Researcher: The target is a DUF7344 domain-containing protein: MQYLVWRVGHAETPIERDPLAAALAAWYRDELGKESADEHQMAVMLHHVLLPKLEDADLIDRTPAGISPTQLTEQVVPVLRGRFDGGSYDRNDGGTS

The starting minibinder is: SPEEERRNLEALNELAEEYRRNRDEDGVWERVERDFPGVPPRVRRALVRMIVDFAEVDEALAQ

In silico complex, binder last:
């Protein structure tokens, strides 16, 4: 599921359901060791369950061009991209003196 | 970096597996707040929802 949100947020253009289903199936096989995950089962789950739940959570938009990120997706993706460094940099904003 | 993104995805997936076993939503909140400090509350809530609200779907896919 987290992978799905990440994939949608990194797409330069809206992503179609079938390519997304293929990517999820590969993810479940490779990262979770689920040999039974296949593209057909994933497409069914996307259509009936995953995409409706994600849309309800405001994590995707379904458009005529495909599945698009929302503003919330764009805020979540940076967390997945790397460590959130809310810490310091070499100078604080007031440290220019 | 791609490596850090992969580590974060794996960490969130591991947390999701743990939640499926123990169904401890408070534990999910604690882990998200610990591992993603400084993340806006709205984003933290989204991370928790991705784990908790999708646990049943993820369990079905893990069969």
């Amino acid at each position: 599921m987290q992978y799905l949100v990440w994939r949608v947020g990194h797409a330069e253009t809206p992503i179609e359901r079938d390519p997304l289903a293929a990517a999820l199936a590969a993810w479940y096989r490779d990262e979770l060791g689920k040999e039974s995950a296949d593209e057909h089962q994933m497409a069914v789950m996307l259509h009936h369950v995953l995409l409706p739940k994600l849309e309800d959570a405001d994590l995707i938009d379904r458009t005529p061009a495909g599945i698009s990120p929302t503003q919330l997706t764009e805020q979540v993706v940076p967390v997945l991209r790397g460590r959130f460094d809310g810490g310091s940099y070499d100078r604080n904003d007031g440290g220019t003196s | 970096s791609p490596e850090e993104e992969r580590r974060n995805l794996e960490a969130l997936n591991e947390l999701a597996e743990e939640y499926r076993r123990n169904r401890d939503e408070d534990g999910v909140w604690e882990r998200v707040e610990r591992d993603f400090p400084g993340v806006p509350p709205r984003v933290r809530r989204a991370l928790v929802r991705m784990i908790v609200d999708f646990a049943e779907v993820d369990e079905a896919l893990a069969q």

Modeller: Every structure and binding effect here is computed, not measured.

Researcher: First is L9V+N13D+F54H+D58E. Binder L9 rests on target L80 and F54 on target M1, L50, K53 and L54, while N13 and D58 only graze the target. Where does this mutant stand against the start?

Modeller: Ahead in predicted binding, so it becomes the incumbent. V9 packs on target G82 and R83, D13 forms a salt bridge with R83, H54 keeps only M1, and E58 has no steady partner. The new charge pair plausibly helps, but no substitution is isolated.

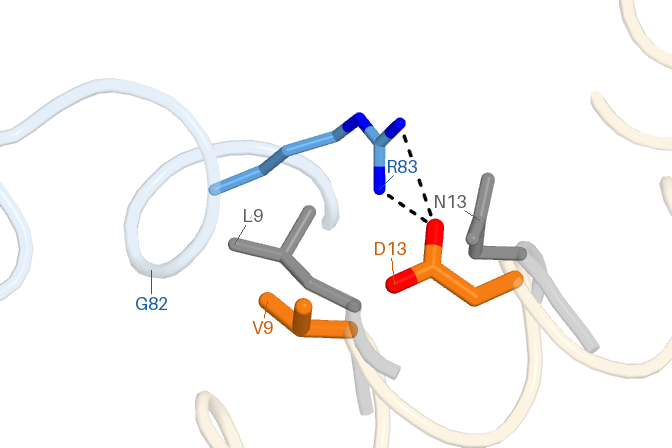
L9V and N13D by target G82 and R83, with the old binder laid onto the new pose, old side chains gray, new ones orange and target residues blue. Only one of the repeated predictions is pictured each time, with dashes for its possible hydrogen bonds; some don't hold up in repeat predictions, and the text doesn't count them.

Researcher: Binder E5 lies against target R81. Is E5D harmful or helpful?

Modeller: Helpful, the predictions say, and it is kept. D5 forms a salt bridge with R81 and also touches target G82. The shorter acid probably places its charge better.

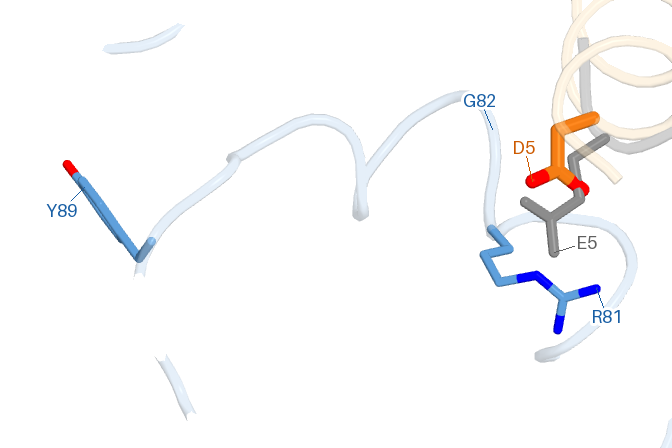
E5D with target R81, G82 and Y89.

Researcher: Binder M50 spans target M1, Q2, V5, L59, V76 and L80, and D53 touches M1 and pairs with K53. Say what M50L+D53L does to the interaction.

Modeller: It is predicted to tighten it, and both carry forward. L50 gives up V76 and L80, while L53 trades the salt bridge for packing on target M1, K53 and L54. Binder H54 gains a hydrogen bond to target Y28. Leucines seem to suit this largely nonpolar patch, though their separate shares are unknown.

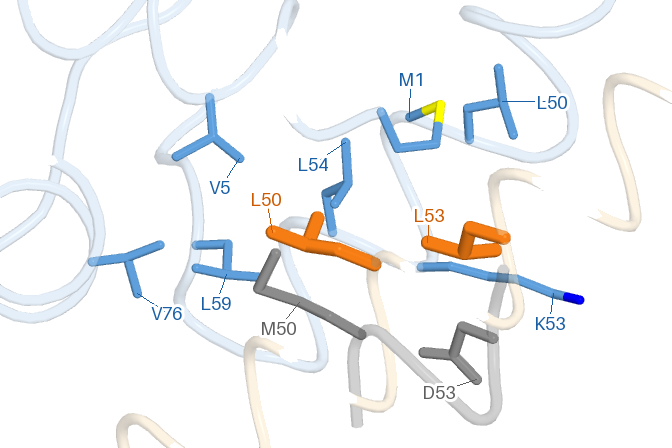
M50L and D53L among target M1, V5, K53, L54 and L59.

Researcher: Binder E56 pairs with target K53, and V57 sits on target M1, Y28 and L50. How does E56T+V57P compare with the incumbent?

Modeller: Far behind in predicted binding. The salt bridge goes, P57 keeps only Y28, and binder H54 loses that tyrosine. Proline lacks a backbone NH and probably distorts the binder's third helix.

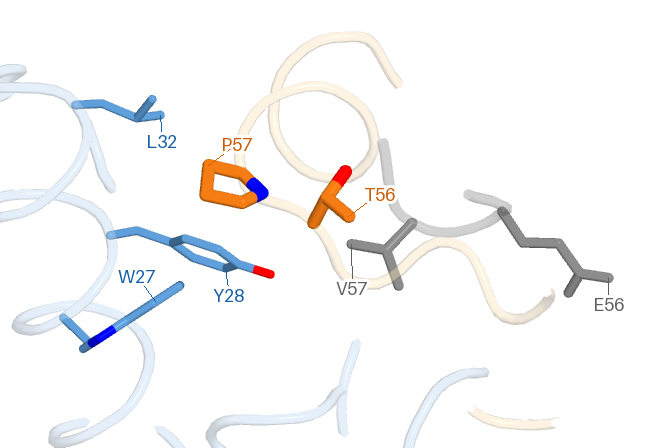
V57P and E56T near target W27, Y28 and L32, with the old binder laid onto the new pose.

Researcher: Binder L53 packs on target M1, K53 and L54. Does L53Y help or harm?

Modeller: It harms predicted binding, so leucine stays. Y53 misses target L54, and binder H54 loses M1 and its hydrogen bond to Y28. The ring may be too bulky to sit there without shifting its neighbors.

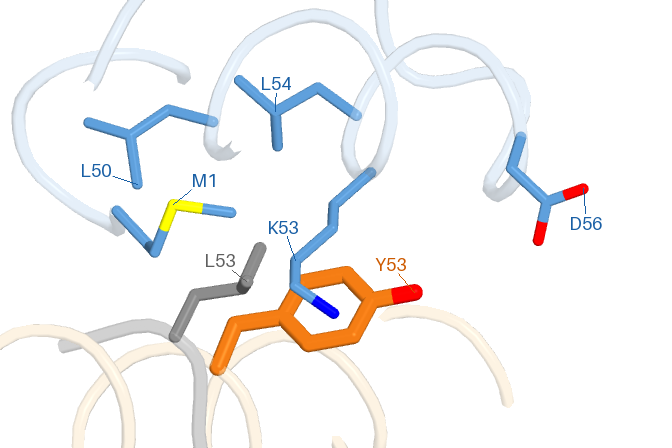
L53Y beside target M1, K53 and L54.

Researcher: Binder A16 and I51 have no steady target contact, and V39 only brushes target V79. What does A16G+V39T+I51V do to the interaction?

Modeller: It tightens it in the model, making this the incumbent. None of the new residues holds a steady target contact, so the contacts don't explain the gain.

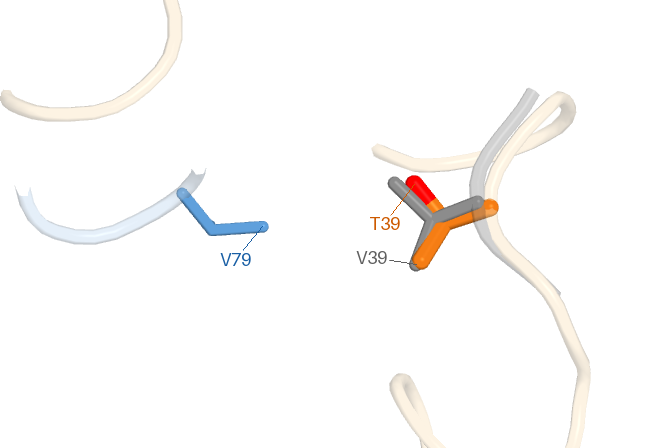
V39T near target V79.

Researcher: Next is A46I+V57M+E58Y+L61V. Binder A46 touches target L59 and L72, and V57 touches M1, Y28 and L50. E58 now pairs with target K34, while L61 packs on Y28, K34, A37 and M45. Where does this mutant stand?

Modeller: Far behind the incumbent, as predicted binding goes. I46 reaches more of the target, but M57 leaves M1 and Y28, Y58 loses the salt bridge, and V61 touches only Y28 and L32. The helix end probably fits less well, though any of the substitutions could contribute.

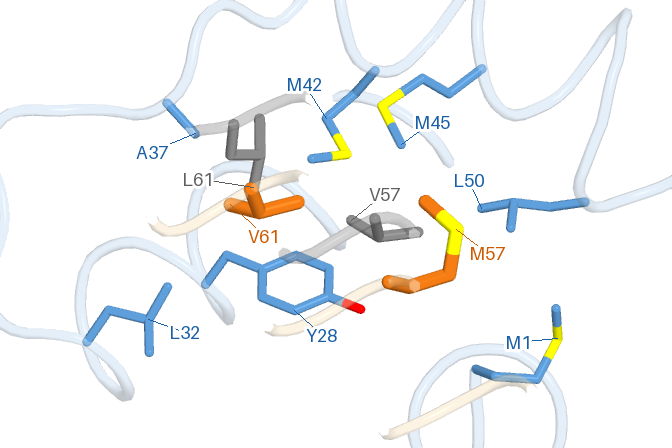
L61V and V57M around target Y28, L32, M45 and L50.

Researcher: Besides its packing, binder L61 makes a backbone hydrogen bond with target S36; A62 has no steady partner. Is L61F+A62K harmful or helpful?

Modeller: Very harmful, by prediction, and it is dropped. F61 trades all the leucine's contacts for target M42, and K62 barely reaches K34. Binder H54 also loses Y28. The ring may not fit the leucine's site, and lysine beside lysine could repel.

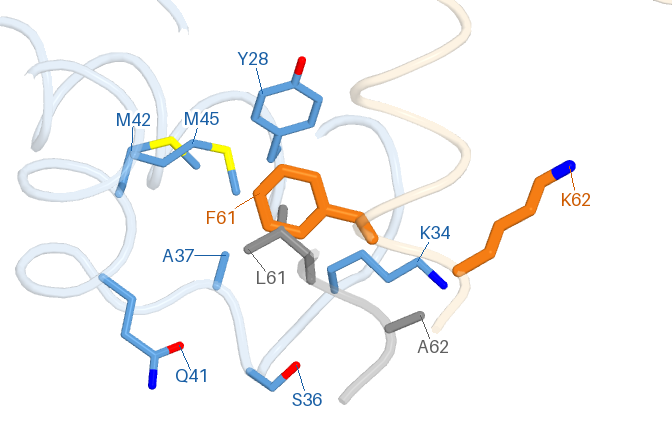
L61F and A62K near target Y28, K34, S36 and M42.

Researcher: Binder N8 grazes target P78 and V79, H54 touches M1 and bonds to Y28, and E56 pairs with K53. Say what N8A+H54K+E56K does.

Modeller: It loosens the modelled interaction, so the incumbent stays. A8 still grazes V79, K54 keeps only M1, and K56 has no steady contact. Binder E58 also loses its salt bridge. Added positive charge probably suits this surface poorly, given target K34 and K53.

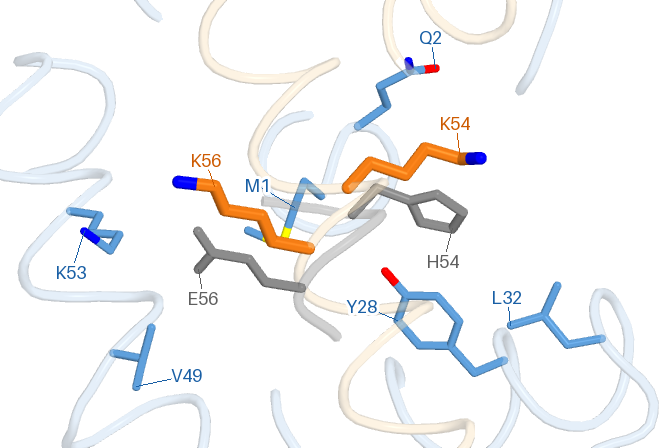
H54K and E56K near target M1, Y28 and K53.

Researcher: Now E56F alone, again replacing the partner of target K53. Where does it stand?

Modeller: About level in predicted binding, and it is not adopted. F56 packs on target M45, V49 and L50. That nonpolar contact seems to make up for the lost salt bridge.

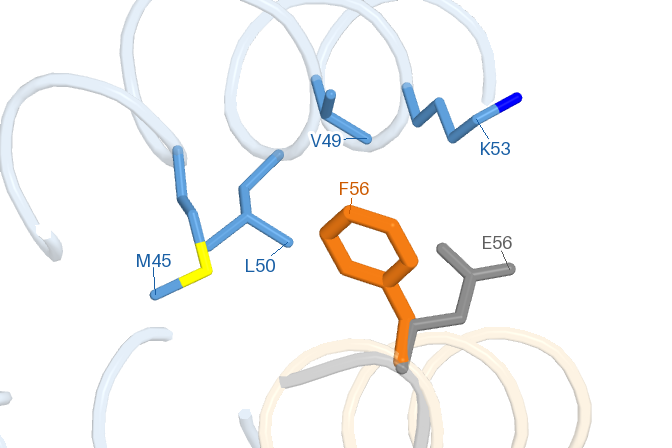
E56F with target M45, V49, L50 and K53.

Researcher: Binder N8 and L12 lightly touch the region around target V79. L50 packs on target M1, Q2, V5 and L59, and H54 on M1 and Y28. Does N8Y+L12Y+L50Y+H54I help or harm?

Modeller: It harms predicted binding greatly and is discarded. The complex has no reliable pose, so new contacts can't be read. The tyrosines may crowd the interface, and isoleucine cannot supply histidine's hydrogen bond.

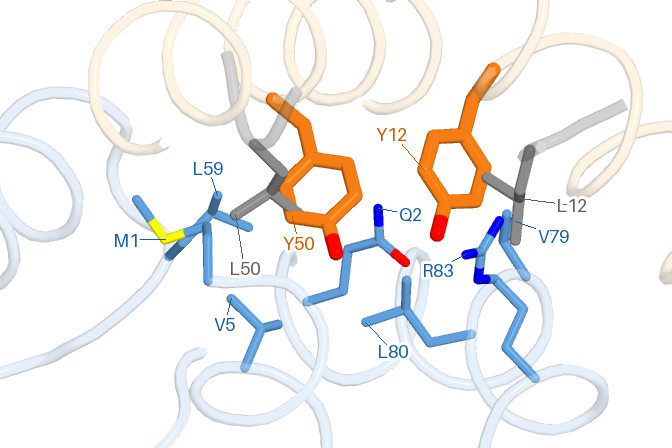
L50Y and L12Y near target M1, V5, L59, V79 and L80.

Researcher: Binder D5 and D13 pair with target R81 and R83, L12 grazes L80, and L61 sits against Y28 and M45. What does D5Y+L12Q+D13N+L61E do to the interaction?

Modeller: It is predicted to loosen it severely, so the incumbent holds. The binder's placement is too uncertain to assign contacts. Removing both acids and putting a charge in the leucine's largely nonpolar site could weaken both ends of the interface.

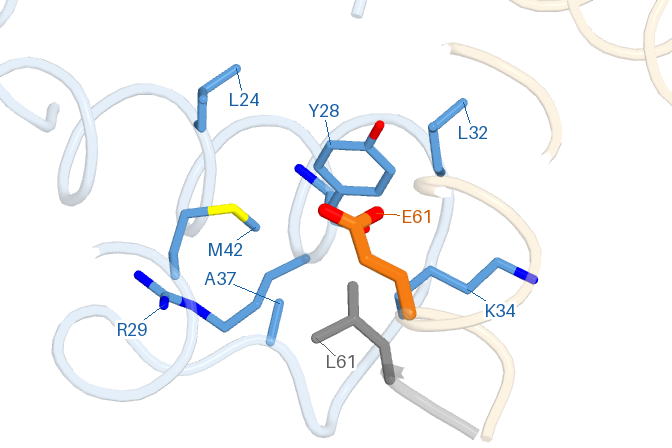
L61E near target Y28, L32, K34 and M42, with the mutant laid onto the earlier design's pose.

Researcher: L50M+H54F restores starting residues where binder L50 touches target M1, Q2, V5 and L59, and H54 bonds to Y28. How does it compare?

Modeller: Far behind the incumbent in the predictions. M50 shifts toward target V76 and L80, leaving M1 and Q2, and F54 touches only M1. Binder V57 loses Y28 and E56 its salt bridge. Leucine and histidine together probably seat this helix better.

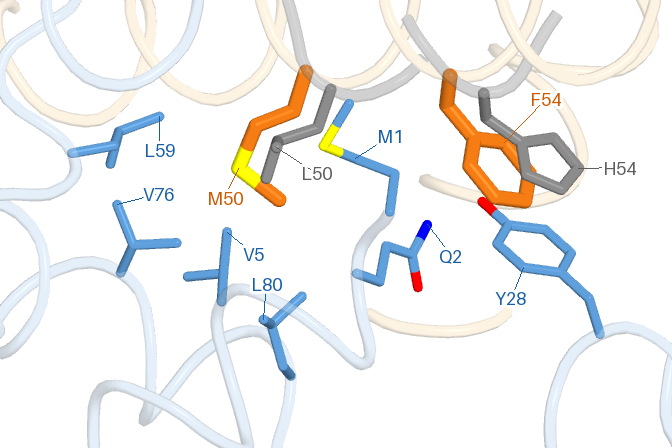
L50M and H54F among target M1, V5, Y28, V76 and L80.

Researcher: Binder E14 has no steady target contact. Is E14R harmful or helpful?

Modeller: Neither, going by the prediction, so E14 stays. R14 makes no steady contact either, which is probably why reversing the charge matters little.

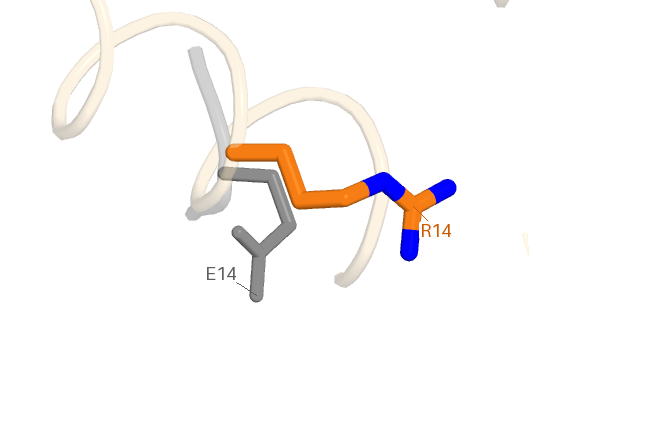
E14R, with no target residue close enough to draw.

Researcher: Binder D13 pairs with target R83 and E56 with K53. L53 packs on target M1, K53 and L54, and A60 makes a backbone hydrogen bond with Q41. Say what D13E+L53A+E56G+A60Q does.

Modeller: It sharply loosens the predicted interaction and is dropped. E13 and G56 have no steady partners, A53 keeps only M1, and Q60 moves onto target M45. Lost packing and salt bridges probably add up, and glycine may destabilize the helix.

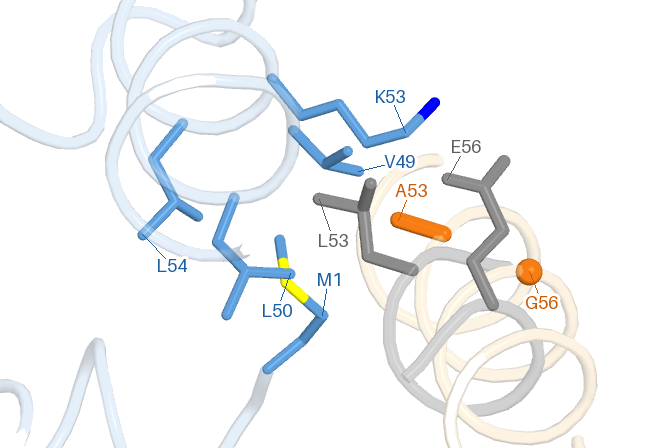
L53A and E56G by target M1, V49, K53 and L54.

Researcher: Binder D24, E30 and P40 lack steady target contacts, and E56 pairs with target K53. Where does D24S+E30R+P40D+E56F stand?

Modeller: Ahead in predicted binding, and it becomes the incumbent. F56 again covers target M45, V49 and L50, D40 just brushes Q75, and S24 and R30 make no steady contact. E56F alone is level, so the gain seems to need at least one of the others, for reasons the contacts don't reveal.

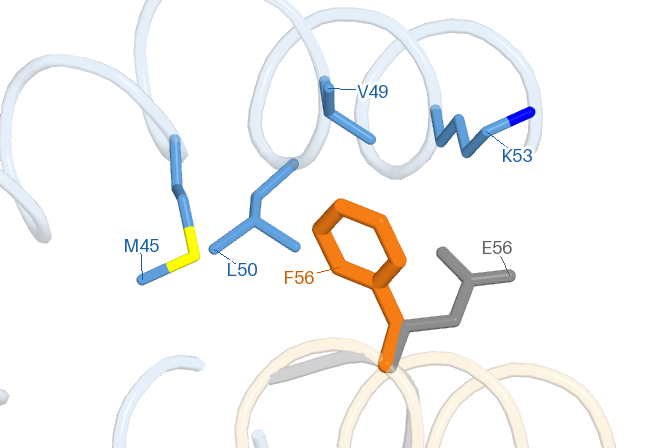
E56F against target M45, V49, L50 and K53.

Researcher: Binder V9 rests on target G82 and R83, and L50 on M1, Q2, V5 and L59. Does V9S+L50F help or harm?

Modeller: It harms predicted binding, so the incumbent stays. S9 loses R83. F50 adds target V76, but binder H54 loses M1. The ring may nudge its neighbor aside, or serine may simply pack too little.

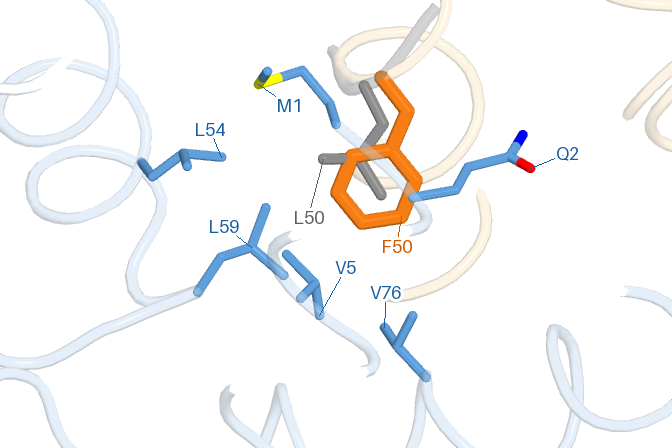
L50F among target M1, Q2, V5, L59 and V76.

Researcher: Which design is best overall?

Modeller: The incumbent formed by D24S+E30R+P40D+E56F, predicted to bind far better than the start, with a confidently modelled interface: SPEEDRRNVEALDELGEEYRRNRSEDGVWRRVERDFPGTDPRVRRALVRLVVLHAFVEEALAQ

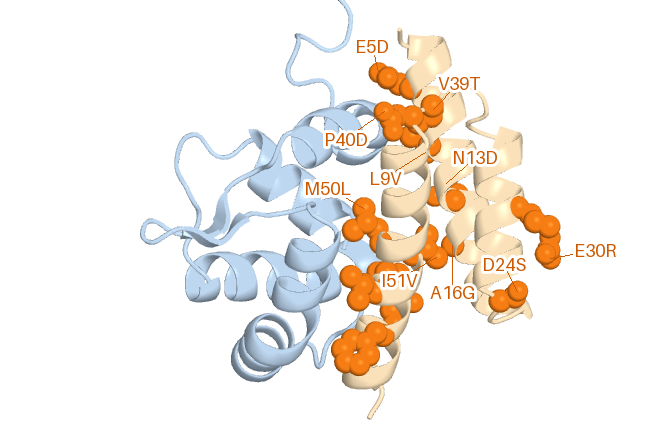
The final complex, target pale blue and binder pale orange, with side chains that differ from the start as orange spheres.

Researcher: What does this target want from a binder?

Modeller: The predictions favor aspartates at binder positions 5 and 13, facing target R81 and R83, with valine at 9 between them. Binder F36, V43 and L47, never varied, cover the nonpolar stretch around target V76 and V79.

Along the third helix, they favor leucines at 50 and 53 around target M1, histidine at 54 to bond with Y28, and valine at 57 and leucine at 61 to pack on that tyrosine. Binder E58 pairs with target K34. Position 56 accepts either glutamate for target K53 or phenylalanine for M45, V49 and L50.

They disfavor tyrosine at 53 and, on evidence from combined substitutions, aromatic rings at 50 or 61, proline at 57, lysines at 54 and 56, and removing the acids that face the target's arginines.